The target is a DUF1801 domain-containing protein from Cytophagales.

Target sequence: MTLQQLHDELRRQLLDIDGMTSQPYVSTTGNTPKGGIEEFKLIGKPFAGLRLTDKFLMLYLMPLHESPNLDAQYGHRLKSVRSGKSCLKITKPEKLDREAVDAILDKGARQWF

Starting antibody Fv, numbered sequentially along each chain: VH: EVQLVESGGGLVQPGGSLRLSCAASGFTYRFLLLSWVRQAPGKGLEWVSVILGSGFISYADSVKGRFTISRHNSKNTLYLQMNSLRAEDTAVYYCARIGYRSAVWGQGTTVTVSS VL: DIVMTQSPSFLSASVGDRVTITCRASQGISNNLAWYQQKPGKAPKLLIYAASSLQSGVPSRFSGSGSGTEFTLTISSLQPEDFATYYCQQLDGSPPWTFGQGTKLEIK

Backbone model:
């Protein structure tokens, strides 16, 4: 599996969540990373983000930031790719615990409002 | 394969009330988002209301304060309570699950508001 | 609210014609636009999602394009079963998720 394939799978999974839409991220502070971030909003509230580069895939998961319970339950399974409170930096697709991500996306969406 | 079946349409006088039902079947996951969409005779489609499984609810301005959307999760049923009905509420009412890559529509139920 | 304006409202065409229907959003909606076909007495049928992606089971003569505020639906060679009313719908951000007023396509 390539980083592009992982990106495409995650993107499809996000957009299959009812009420999810996407747009280019627009920073109000002007600090926009090269390549840009695709922002995913669930009923207009920021939920996730994807940024693909030649070297890595960034996956932003707002449920990890917004829910201490989800972080407590799944955060330890993601520590090898964790790059911040809500950020996962994936250089090798096989290092991402997809079961943990799937659970965060499902439970996060169910409680997002 | 999700199937949606509306019921409860009929003839009602202005100022009256009517409750529409939408029975959902074939759902393998809990619905996250269900909508009501209406179409007046010879007119276009108009979004009316939405409910998300988390409890998020929104209405079109034309029906706010008169219509109430709700769901009964144990019966997998969506409701639209319509009060203070007006002639301009005359339409076919559709229940729909409208997602990013898919849409499932019921057959519609007809509401006629007339003296 | 995001206003969706379709053009034309009415179109008369012959079998075999190429037809184009446009939809304009009052503000940017990225690619969050769907196209529907509706025949009399029937519920709408999804043709195109995400502005340009063809729904499964929809003939390849249908195509969609555009992003931001301007979108088109094209039928490359009109067939008898394509005479219907067509709607766009925006699904951007928060509701309401508004429809265009429709384009009725009739046989010439």
């Amino acid at each position: 599996m390539t980083l592009q394939q992982l990106h495409d799978e995650l993107r499809r999974q996000l957009l299959d969540i009812d009420g999810m839409t996407s747009q280019p991220y627009v920073s109000t502070t002007g600090n926009t990373p090269k390549g840009g971030i695709e922002e995913f909003k669930l009923i207009g509230k920021p939920f996730a983000g994807l940024r693909l580069t030649d070297k890595f895939l960034m996956l932003y998961l707002m449920p990890l930031h917004e829910s201490p319970n989800l972080d407590a339950q799944y955060g330890h399974r993601l520590k090898s790719v964790r790059s911040g409170k809500s950020c996962l930096k994936i250089t090798k697709p096989e290092k991402l615990d997809r079961e943990a991500v799937d659970a965060i996306l499902d439970k996060g969406a169910r409680q997002w409002f | 394969e999700v199937q949606l079946v509306e019921s409860g349409g009929g003839l009602v006088q202005p100022g009256g009330s009517l409750r529409l039902s939408c029975a959902a079947s074939g759902f393998t996951y809990r619905f996250l988002l269900l909508s009501w969409v209406r179409q007046a005779p010879g007119k276009g489609l108009e979004w009316v209301s939405v409910i998300l499984g988390s409890g998020f609810i929104s209405y079109a301005d034309s029906v706010k304060g008169r219509f109430t959307i709700s769901r009964h999760n144990s019966k997998n049923t969506l409701y639209l309570q319509m009060n203070s009905l007006r002639a301009e509420d005359t339409a076919v009412y559709y229940c729909a699950r409208i997602g990013y890559r898919s849409a499932v529509w019921g057959q519609g139920t007809t509401v006629t508001v007339s003296s | 609210d995001i206003v969706m304006t379709q053009s034309p409202s009415f179109l008369s065409a012959s079998v075999g014609d190429r037809v184009t229907i446009t939809c304009r959003a009052s503000q940017g909606i990225s690619n969050n636009l769907a196209w529907y076909q509706q025949k009399p007495g029937k519920a709408p049928k999804l043709l195109i999602y995400a502005a340009s992606s063809l729904q499964s089971g929809v003939p390849s003569r249908f195509s969609g394009s555009g992003s931001g505020t301007e979108f088109t639906l094209t039928i490359s060679s009109l067939q008898p079963e394509d005479f219907a009313t067509y709607y766009c719908q925006q699904l951007d951000g928060s509701p309401p998720w508004t429809f265009g007023q429709g384009t009725k396509l009739e046989i010439k």

All structures and binding outcomes here are computer predictions, and none comes from an experiment.

## Mutant 1

Heavy-chain tyrosine 100 goes to arginine, and light-chain serine 94 to asparagine. Tyr100, in CDR-H3, rests on the target's helical Leu15, while Ser94, in CDR-L3, hydrogen-bonds to the backbone of target Ile43.

The mutant is inferior to the starting design by the score, and both mutations are dropped. The model cannot place it reliably on the target. A charged arginine may suit Leu15 less than an aromatic ring does, but either mutation could be responsible.

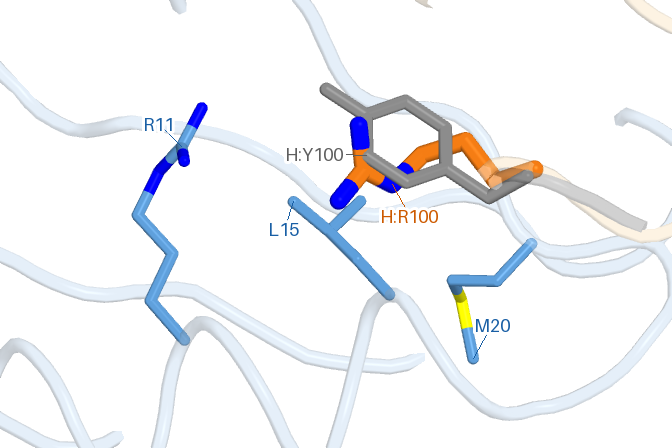
Heavy-chain tyrosine 100 to arginine near target Arg11, Leu15 and Met20, with the old side chain gray, the new one orange and target residues blue. Each close-up shows one of several predicted models, with close polar atoms joined by dashes; the discussion ignores those that don't recur across predictions.

## Mutant 2

Heavy-chain leucine 32, which grazes the target's loop residue Asp18 from CDR-H1, becomes methionine.

By the score this mutant is superior, and it becomes the best design so far. Met32 only grazes Asp18 too, so the contacts do not explain the gain.

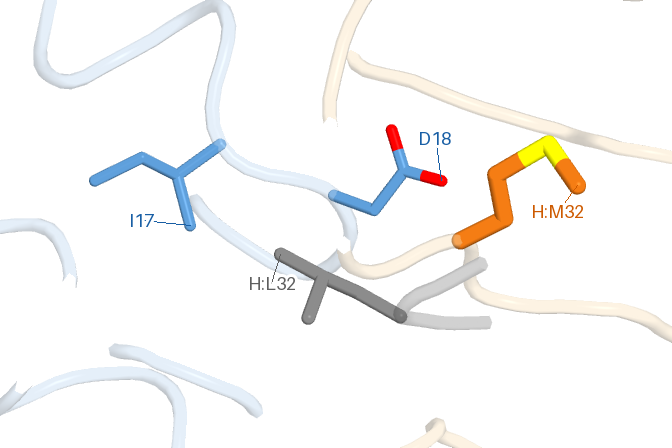
Heavy-chain leucine 32 to methionine, beside target Ile17 and Asp18.

## Mutant 3

This mutant pairs heavy-chain leucine 52 to tyrosine with heavy-chain arginine 97 to leucine. Leu52, in CDR-H2, lies against target Phe113, and Arg97, in CDR-H3, forms a salt bridge with target Asp18.

It is far inferior by the score and is set aside. No dependable pose emerges. Leucine offers the Asp18 carboxylate neither a charge nor a hydrogen bond, and tyrosine adds bulk, so both mutations are plausible causes.

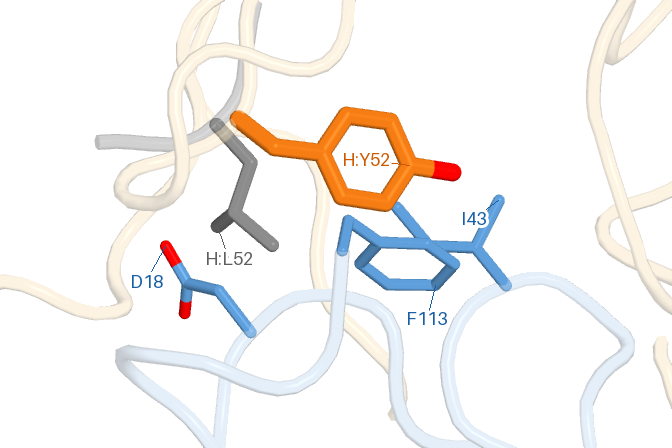
Heavy-chain leucine 52 to tyrosine, laid onto the earlier design's pose, with target Asp18, Ile43 and Phe113.

## Mutant 4

Heavy-chain serine 54 changes to tryptophan, and light-chain serine 30 to tyrosine. Ser54 brushes target Ala109, Arg110 and Phe113 from CDR-H2. Ser30, in CDR-L1, just reaches Gln23 and Pro24 on a target strand.

The pair is superior by the score, so both mutations are carried forward. Tyr30 packs against Gln23 and Pro24, Trp54 makes no lasting target contact, and heavy-chain Phe31 now meets target Ala109. Aromatic rings often stack well on proline, which makes Tyr30 the likelier contributor, though Trp54 could act indirectly.

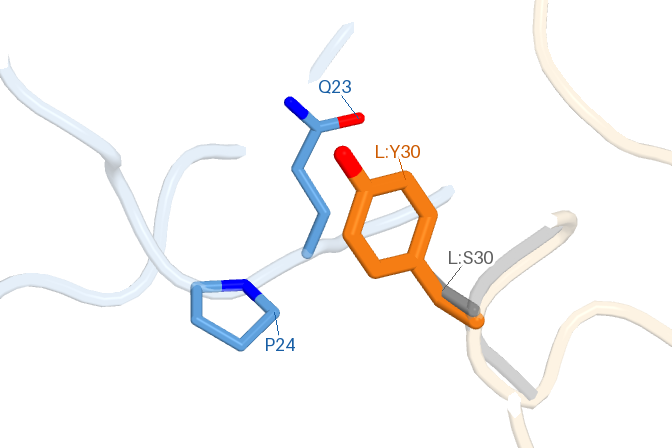
Light-chain serine 30 to tyrosine, with target Gln23 and Pro24.

## Mutant 5

The mutations are heavy-chain tyrosine 100 to tryptophan and light-chain leucine 91 to glutamate. Tyr100 covers target Leu15, and Leu91, in CDR-L3, has only a glancing contact with target Thr21.

The result is far inferior by the score, and neither is kept. Trp100 holds Leu15, adds Thr21 and hydrogen-bonds to the target's Met20 backbone, while Glu91 remains marginal. Heavy-chain Arg30 gains a salt bridge with target Asp106 but nears the like-charged Arg110, and heavy-chain Arg101 stops packing on target Arg12. An unpaired glutamate or a shift forced by the larger ring may outweigh the added contacts.

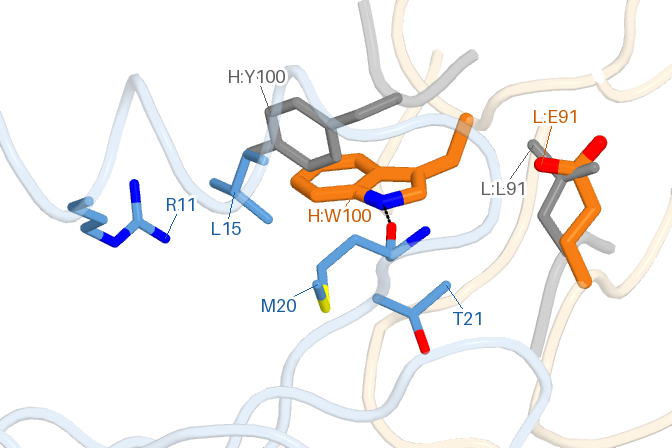
Heavy-chain tyrosine 100 to tryptophan and light-chain leucine 91 to glutamate, with target Arg11, Leu15, Met20 and Thr21.

## Mutant 6

Heavy-chain arginine 97 and light-chain serine 94 both become glutamine. Arg97 pairs with the charge of target Asp18, and Ser94 bonds to the target backbone at Ile43.

By the score, the mutant is far inferior and goes no further. Gln97 keeps a neutral hydrogen bond to Asp18, while Gln94 packs on Ile43 without the backbone bond. Serine's short reach may be what suits that backbone, but the two mutations cannot be weighed separately.

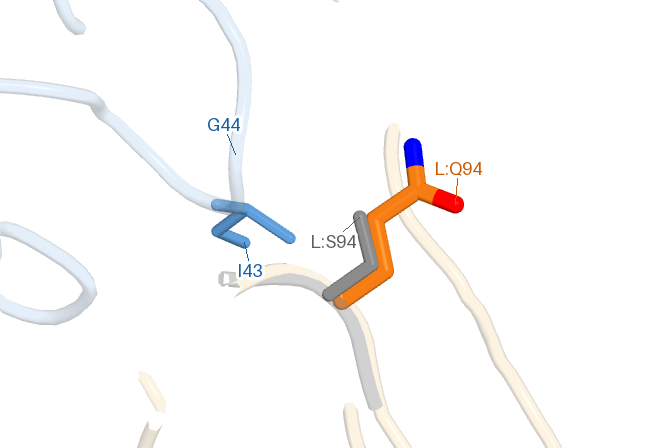
Light-chain serine 94 to glutamine, near target Ile43 and Gly44.

## Mutant 7

Heavy-chain glycine 55, a CDR-H2 residue at the fringe of target Phe113, becomes glutamate.

The score is about level, and the best design so far keeps its glycine. Glu55 packs against Phe113 but forms no salt bridge. There seems to be room for a side chain here, with little to gain from this one.

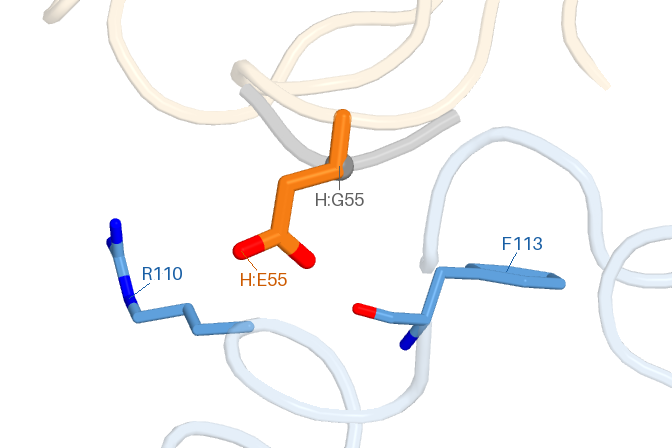
Heavy-chain glycine 55 to glutamate, with target Arg110 and Phe113.

## Mutant 8

Heavy-chain phenylalanine 56 goes to isoleucine, and light-chain tyrosine 30 to histidine. Phe56, in CDR-H2, spans target Ile43 and Phe113, and Tyr30 lies across target Gln23 and Pro24.

This combination is far inferior by the score and is discarded. Ile56 retains only Phe113, and His30 only Gln23. Each smaller side chain gives up a nonpolar partner, which probably accounts for the drop, in unknown shares.

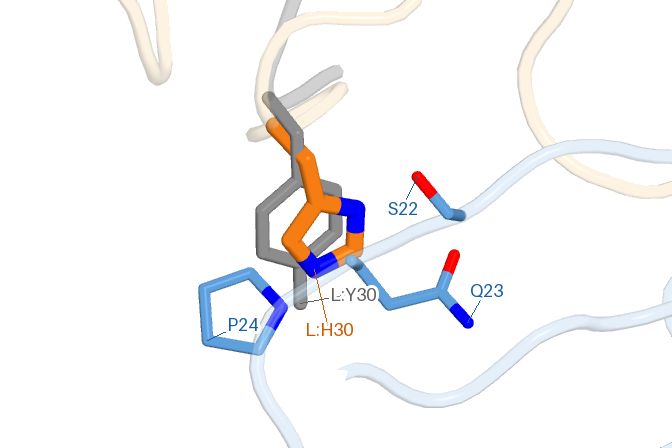
Light-chain tyrosine 30 to histidine, with target Ser22, Gln23 and Pro24.

## Mutant 9

Heavy-chain arginine 101 becomes serine. From CDR-H3, the arginine forms a salt bridge with target Asp16 and packs on Arg12 of the same helix, despite their like charges.

Serine is inferior by the score, so arginine stays. Ser101 has no persistent contact with the target. The salt bridge and packing are apparently worth more than relief from the repulsion.

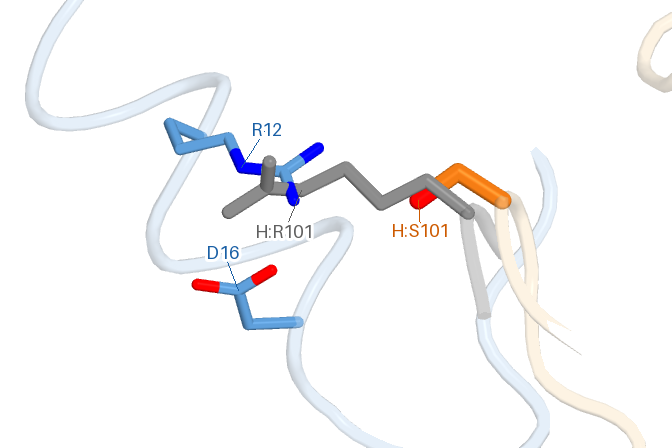
Heavy-chain arginine 101 to serine, facing target Arg12 and Asp16.

## Mutant 10

Heavy-chain leucine 33 changes to methionine, and heavy-chain glycine 55 to serine. Leu33, in CDR-H1, packs on target Asp18 and makes a backbone hydrogen bond with it. Gly55 skims target Phe113.

Superior by the score, this mutant takes over as the best design so far. Met33 preserves both Asp18 interactions and extends to target Gly19, while Ser55 still only skims Phe113. The flexible, unbranched methionine may follow this loop more closely, although neither mutation is tested alone.

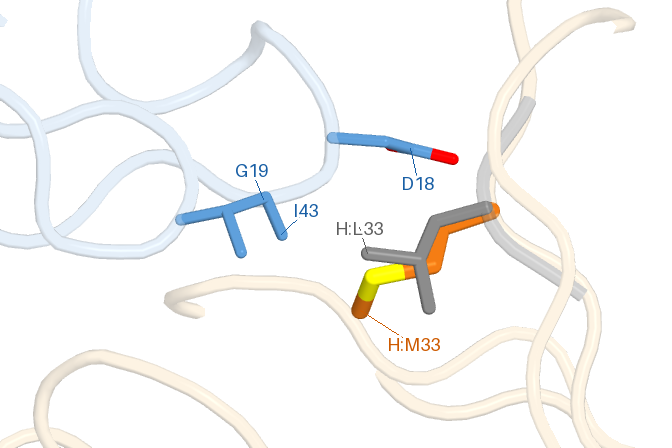
Heavy-chain leucine 33 to methionine, with target Asp18, Gly19 and Ile43.

## Mutant 11

Heavy-chain leucine 52 to tyrosine is combined with heavy-chain arginine 101 to proline. Leu52 now sits against target Asp18 and Ile43, and Arg101 engages target Arg12 and Asp16.

The mutant proves far inferior by the score and is not kept. Tyr52 adds target Leu42, Phe113 and a hydrogen bond to the Ala109 backbone. Pro101 touches Asp16 but cannot form the salt bridge. Heavy-chain Phe31 loses target Ala109, heavy-chain Tyr100 loses Leu15, and light-chain Tyr30 loses Pro24. Such scattered losses suggest a shifted fit, perhaps with proline distorting CDR-H3.

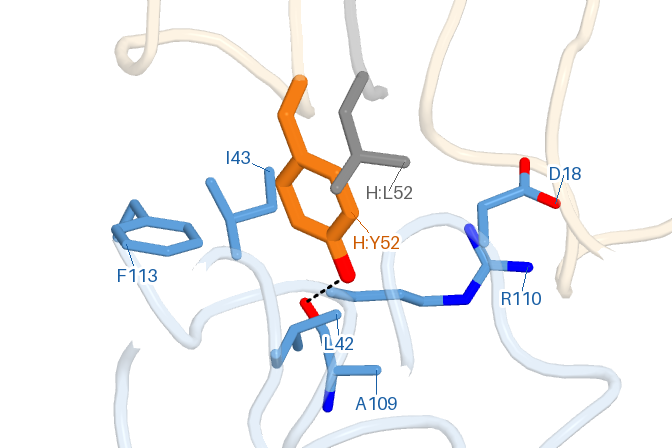
Heavy-chain leucine 52 to tyrosine, among target Asp18, Leu42, Ile43, Ala109, Arg110 and Phe113.

## Mutant 12

Heavy-chain leucine 52 to tyrosine is now the only mutation, replacing the side chain that packs on target Asp18 and Ile43.

It is inferior by the score, and leucine remains. Tyr52 makes the same broad contacts as in mutant 11, and heavy-chain Met33 gains target Ile43, but heavy-chain Phe31 again loses target Ala109. The ring may crowd this space despite touching more residues. The steeper fall of mutant 11 suggests that Pro101 carries a cost of its own.

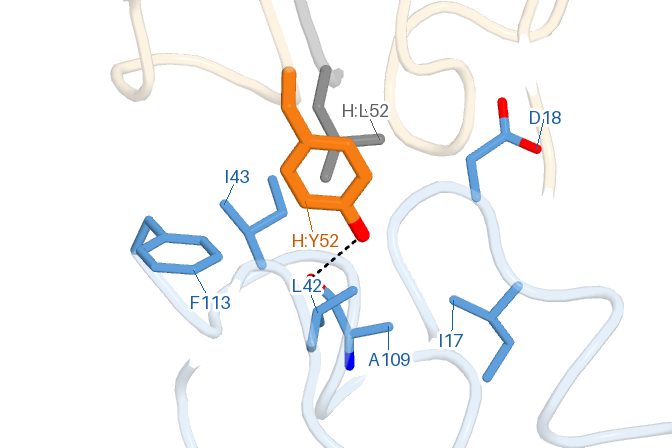
Heavy-chain leucine 52 to tyrosine, with target Ile17, Asp18, Leu42, Ile43, Ala109 and Phe113.

## Mutant 13

Heavy-chain leucine 52 becomes lysine, and light-chain tyrosine 30 becomes arginine. The leucine contacts target Asp18 and Ile43, and the tyrosine contacts target Gln23 and Pro24.

By the score the pair is far inferior, and both are dropped. The prediction settles on no trustworthy pose. Although Asp18 is acidic, both sites have relied on uncharged packing, which long cationic side chains may replace poorly.

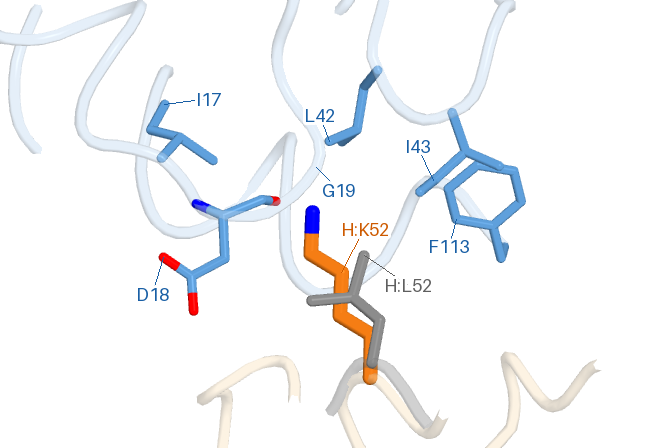
Heavy-chain leucine 52 to lysine, laid onto the earlier design's pose, with target Ile17, Asp18, Gly19, Leu42, Ile43 and Phe113.

## Mutant 14

Heavy-chain tyrosine 29 goes to leucine, and heavy-chain phenylalanine 56 to valine. Tyr29, in CDR-H1, has no regular target partner, whereas Phe56 bridges target Ile43 and Phe113.

The mutant is inferior by the score, leaving the best design so far unchanged. Leu29 stays off the target, and heavy-chain Phe31 loses target Ala109. Val56 reaches only Phe113, as isoleucine did, so these branched side chains seem too short to cover Ile43 as well. Leu29 may share the blame.

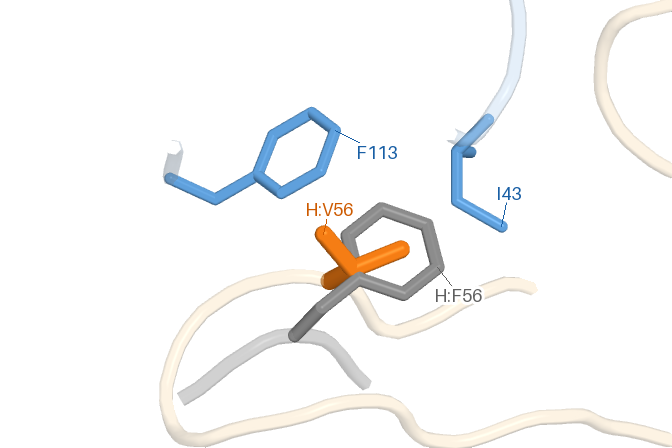
Heavy-chain phenylalanine 56 to valine, with target Ile43 and Phe113.

## Mutant 15

Heavy-chain tyrosine 29 to leucine is paired with heavy-chain arginine 101 to aspartate. Tyr29 does not steadily touch the target, while Arg101 lies against target Arg12 and pairs with Asp16.

This one is inferior by the score and is not adopted. Asp101 forms a salt bridge with Arg12 but sits close to the like-charged Asp16, trading one repulsion for another. Leu29 still has no partner. Heavy-chain Phe31 loses target Ala109 in both Leu29 mutants, hinting that Tyr29 supports CDR-H1.

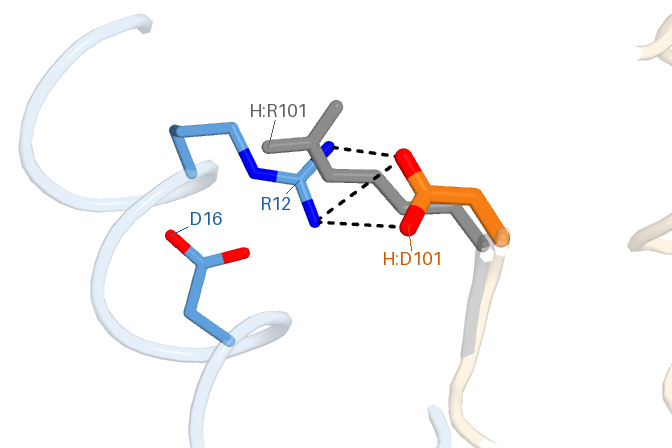
Heavy-chain arginine 101 to aspartate, with target Arg12 and Asp16.

## Mutant 16

Heavy-chain arginine 97 changes to asparagine, and light-chain leucine 91 to glutamine. Arg97 holds the salt bridge to target Asp18, and Leu91 grazes target Thr21.

The mutant is roughly equal by the score and does not replace the best design so far. Asn97 hydrogen-bonds to Asp18, and Gln91 remains peripheral. A neutral donor can apparently stand in for arginine, unless Gln91 offsets a loss. That shifts suspicion in mutant 6 toward light-chain Gln94, without clearing heavy-chain Gln97.

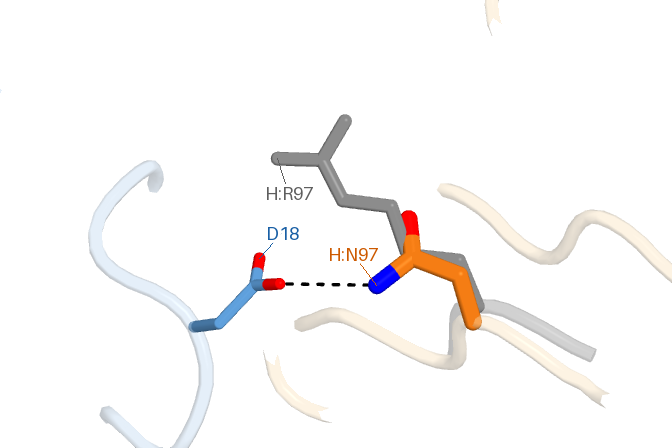
Heavy-chain arginine 97 to asparagine, beside target Asp18.

## Mutant 17

Heavy-chain phenylalanine 31 becomes serine, and heavy-chain tyrosine 100 becomes isoleucine. Phe31, in CDR-H1, covers Ala109 and Arg110 on a target helix, and Tyr100 rests on target Leu15.

The outcome is far inferior by the score, and neither mutation is retained. Ser31 keeps only Arg110, while Ile100 still touches Leu15. Heavy-chain Leu52, Arg97 and Arg101 gain packing on target Phe113, Asp18 and Leu15, respectively. These additions seemingly cannot make up for removing two aromatic rings.

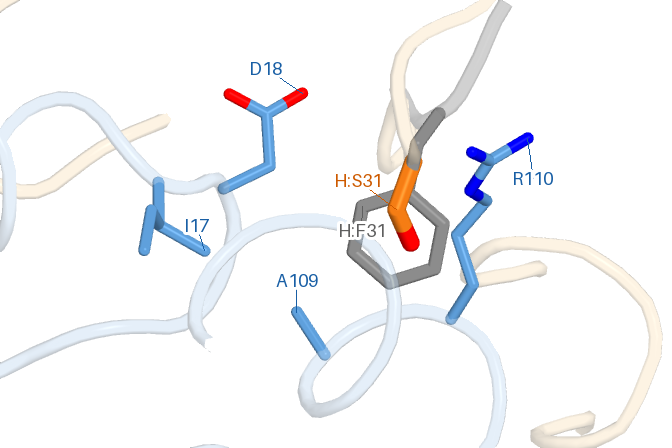
Heavy-chain phenylalanine 31 to serine, with target Ile17, Asp18, Ala109 and Arg110.

## What the predictions favor

The best design overall is mutant 10, far superior to the start by the score and with a confidently modelled interface. It carries heavy-chain Met32, Met33, Trp54 and Ser55, plus light-chain Tyr30.

Final sequence: VH: EVQLVESGGGLVQPGGSLRLSCAASGFTYRFMMLSWVRQAPGKGLEWVSVILGWSFISYADSVKGRFTISRHNSKNTLYLQMNSLRAEDTAVYYCARIGYRSAVWGQGTTVTVSS VL: DIVMTQSPSFLSASVGDRVTITCRASQGIYNNLAWYQQKPGKAPKLLIYAASSLQSGVPSRFSGSGSGTEFTLTISSLQPEDFATYYCQQLDGSPPWTFGQGTKLEIK

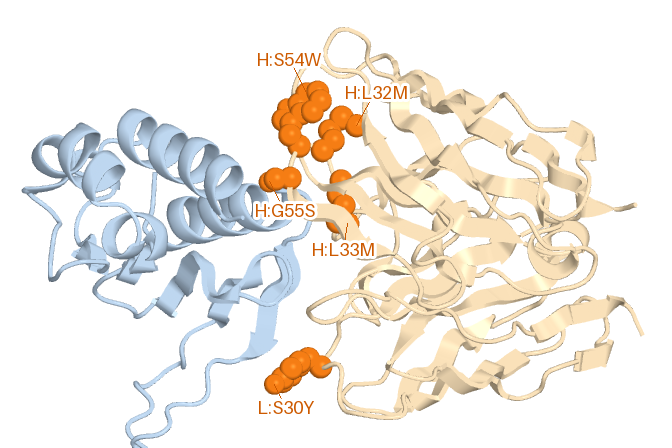
The whole final complex, with the target pale blue, the binder pale orange and side chains that differ from the start as orange spheres.

Around the target's Asp18 loop, the predictions favor methionine at heavy-chain 32 and 33 and a hydrogen-bond donor at heavy-chain 97, either arginine or possibly asparagine. Target Asp16 is best served by the long, positive heavy-chain Arg101, even with Arg12 nearby.

Target Ile43 gathers the compact heavy-chain Leu52, light-chain Trp97 and the backbone bond from the small light-chain Ser94. Aromatic rings are favored for heavy-chain Phe56 on target Ile43 and Phe113, heavy-chain Phe31 on Ala109 and Arg110, heavy-chain Tyr100 on Leu15, and light-chain Tyr30 on Gln23 and Pro24. Light-chain Asn32 adds packing on target Thr21. Much of this evidence comes from paired mutations, and light-chain Asn32 and Trp97 are never varied.

The predictions argue against shrinking those rings, putting tyrosine at heavy-chain 52, placing charges at the uncharged packing sites, or leaving target Asp16 and Asp18 without polar partners. Extra contacts alone are a poor guide to predicted binding, especially when established ones are lost elsewhere.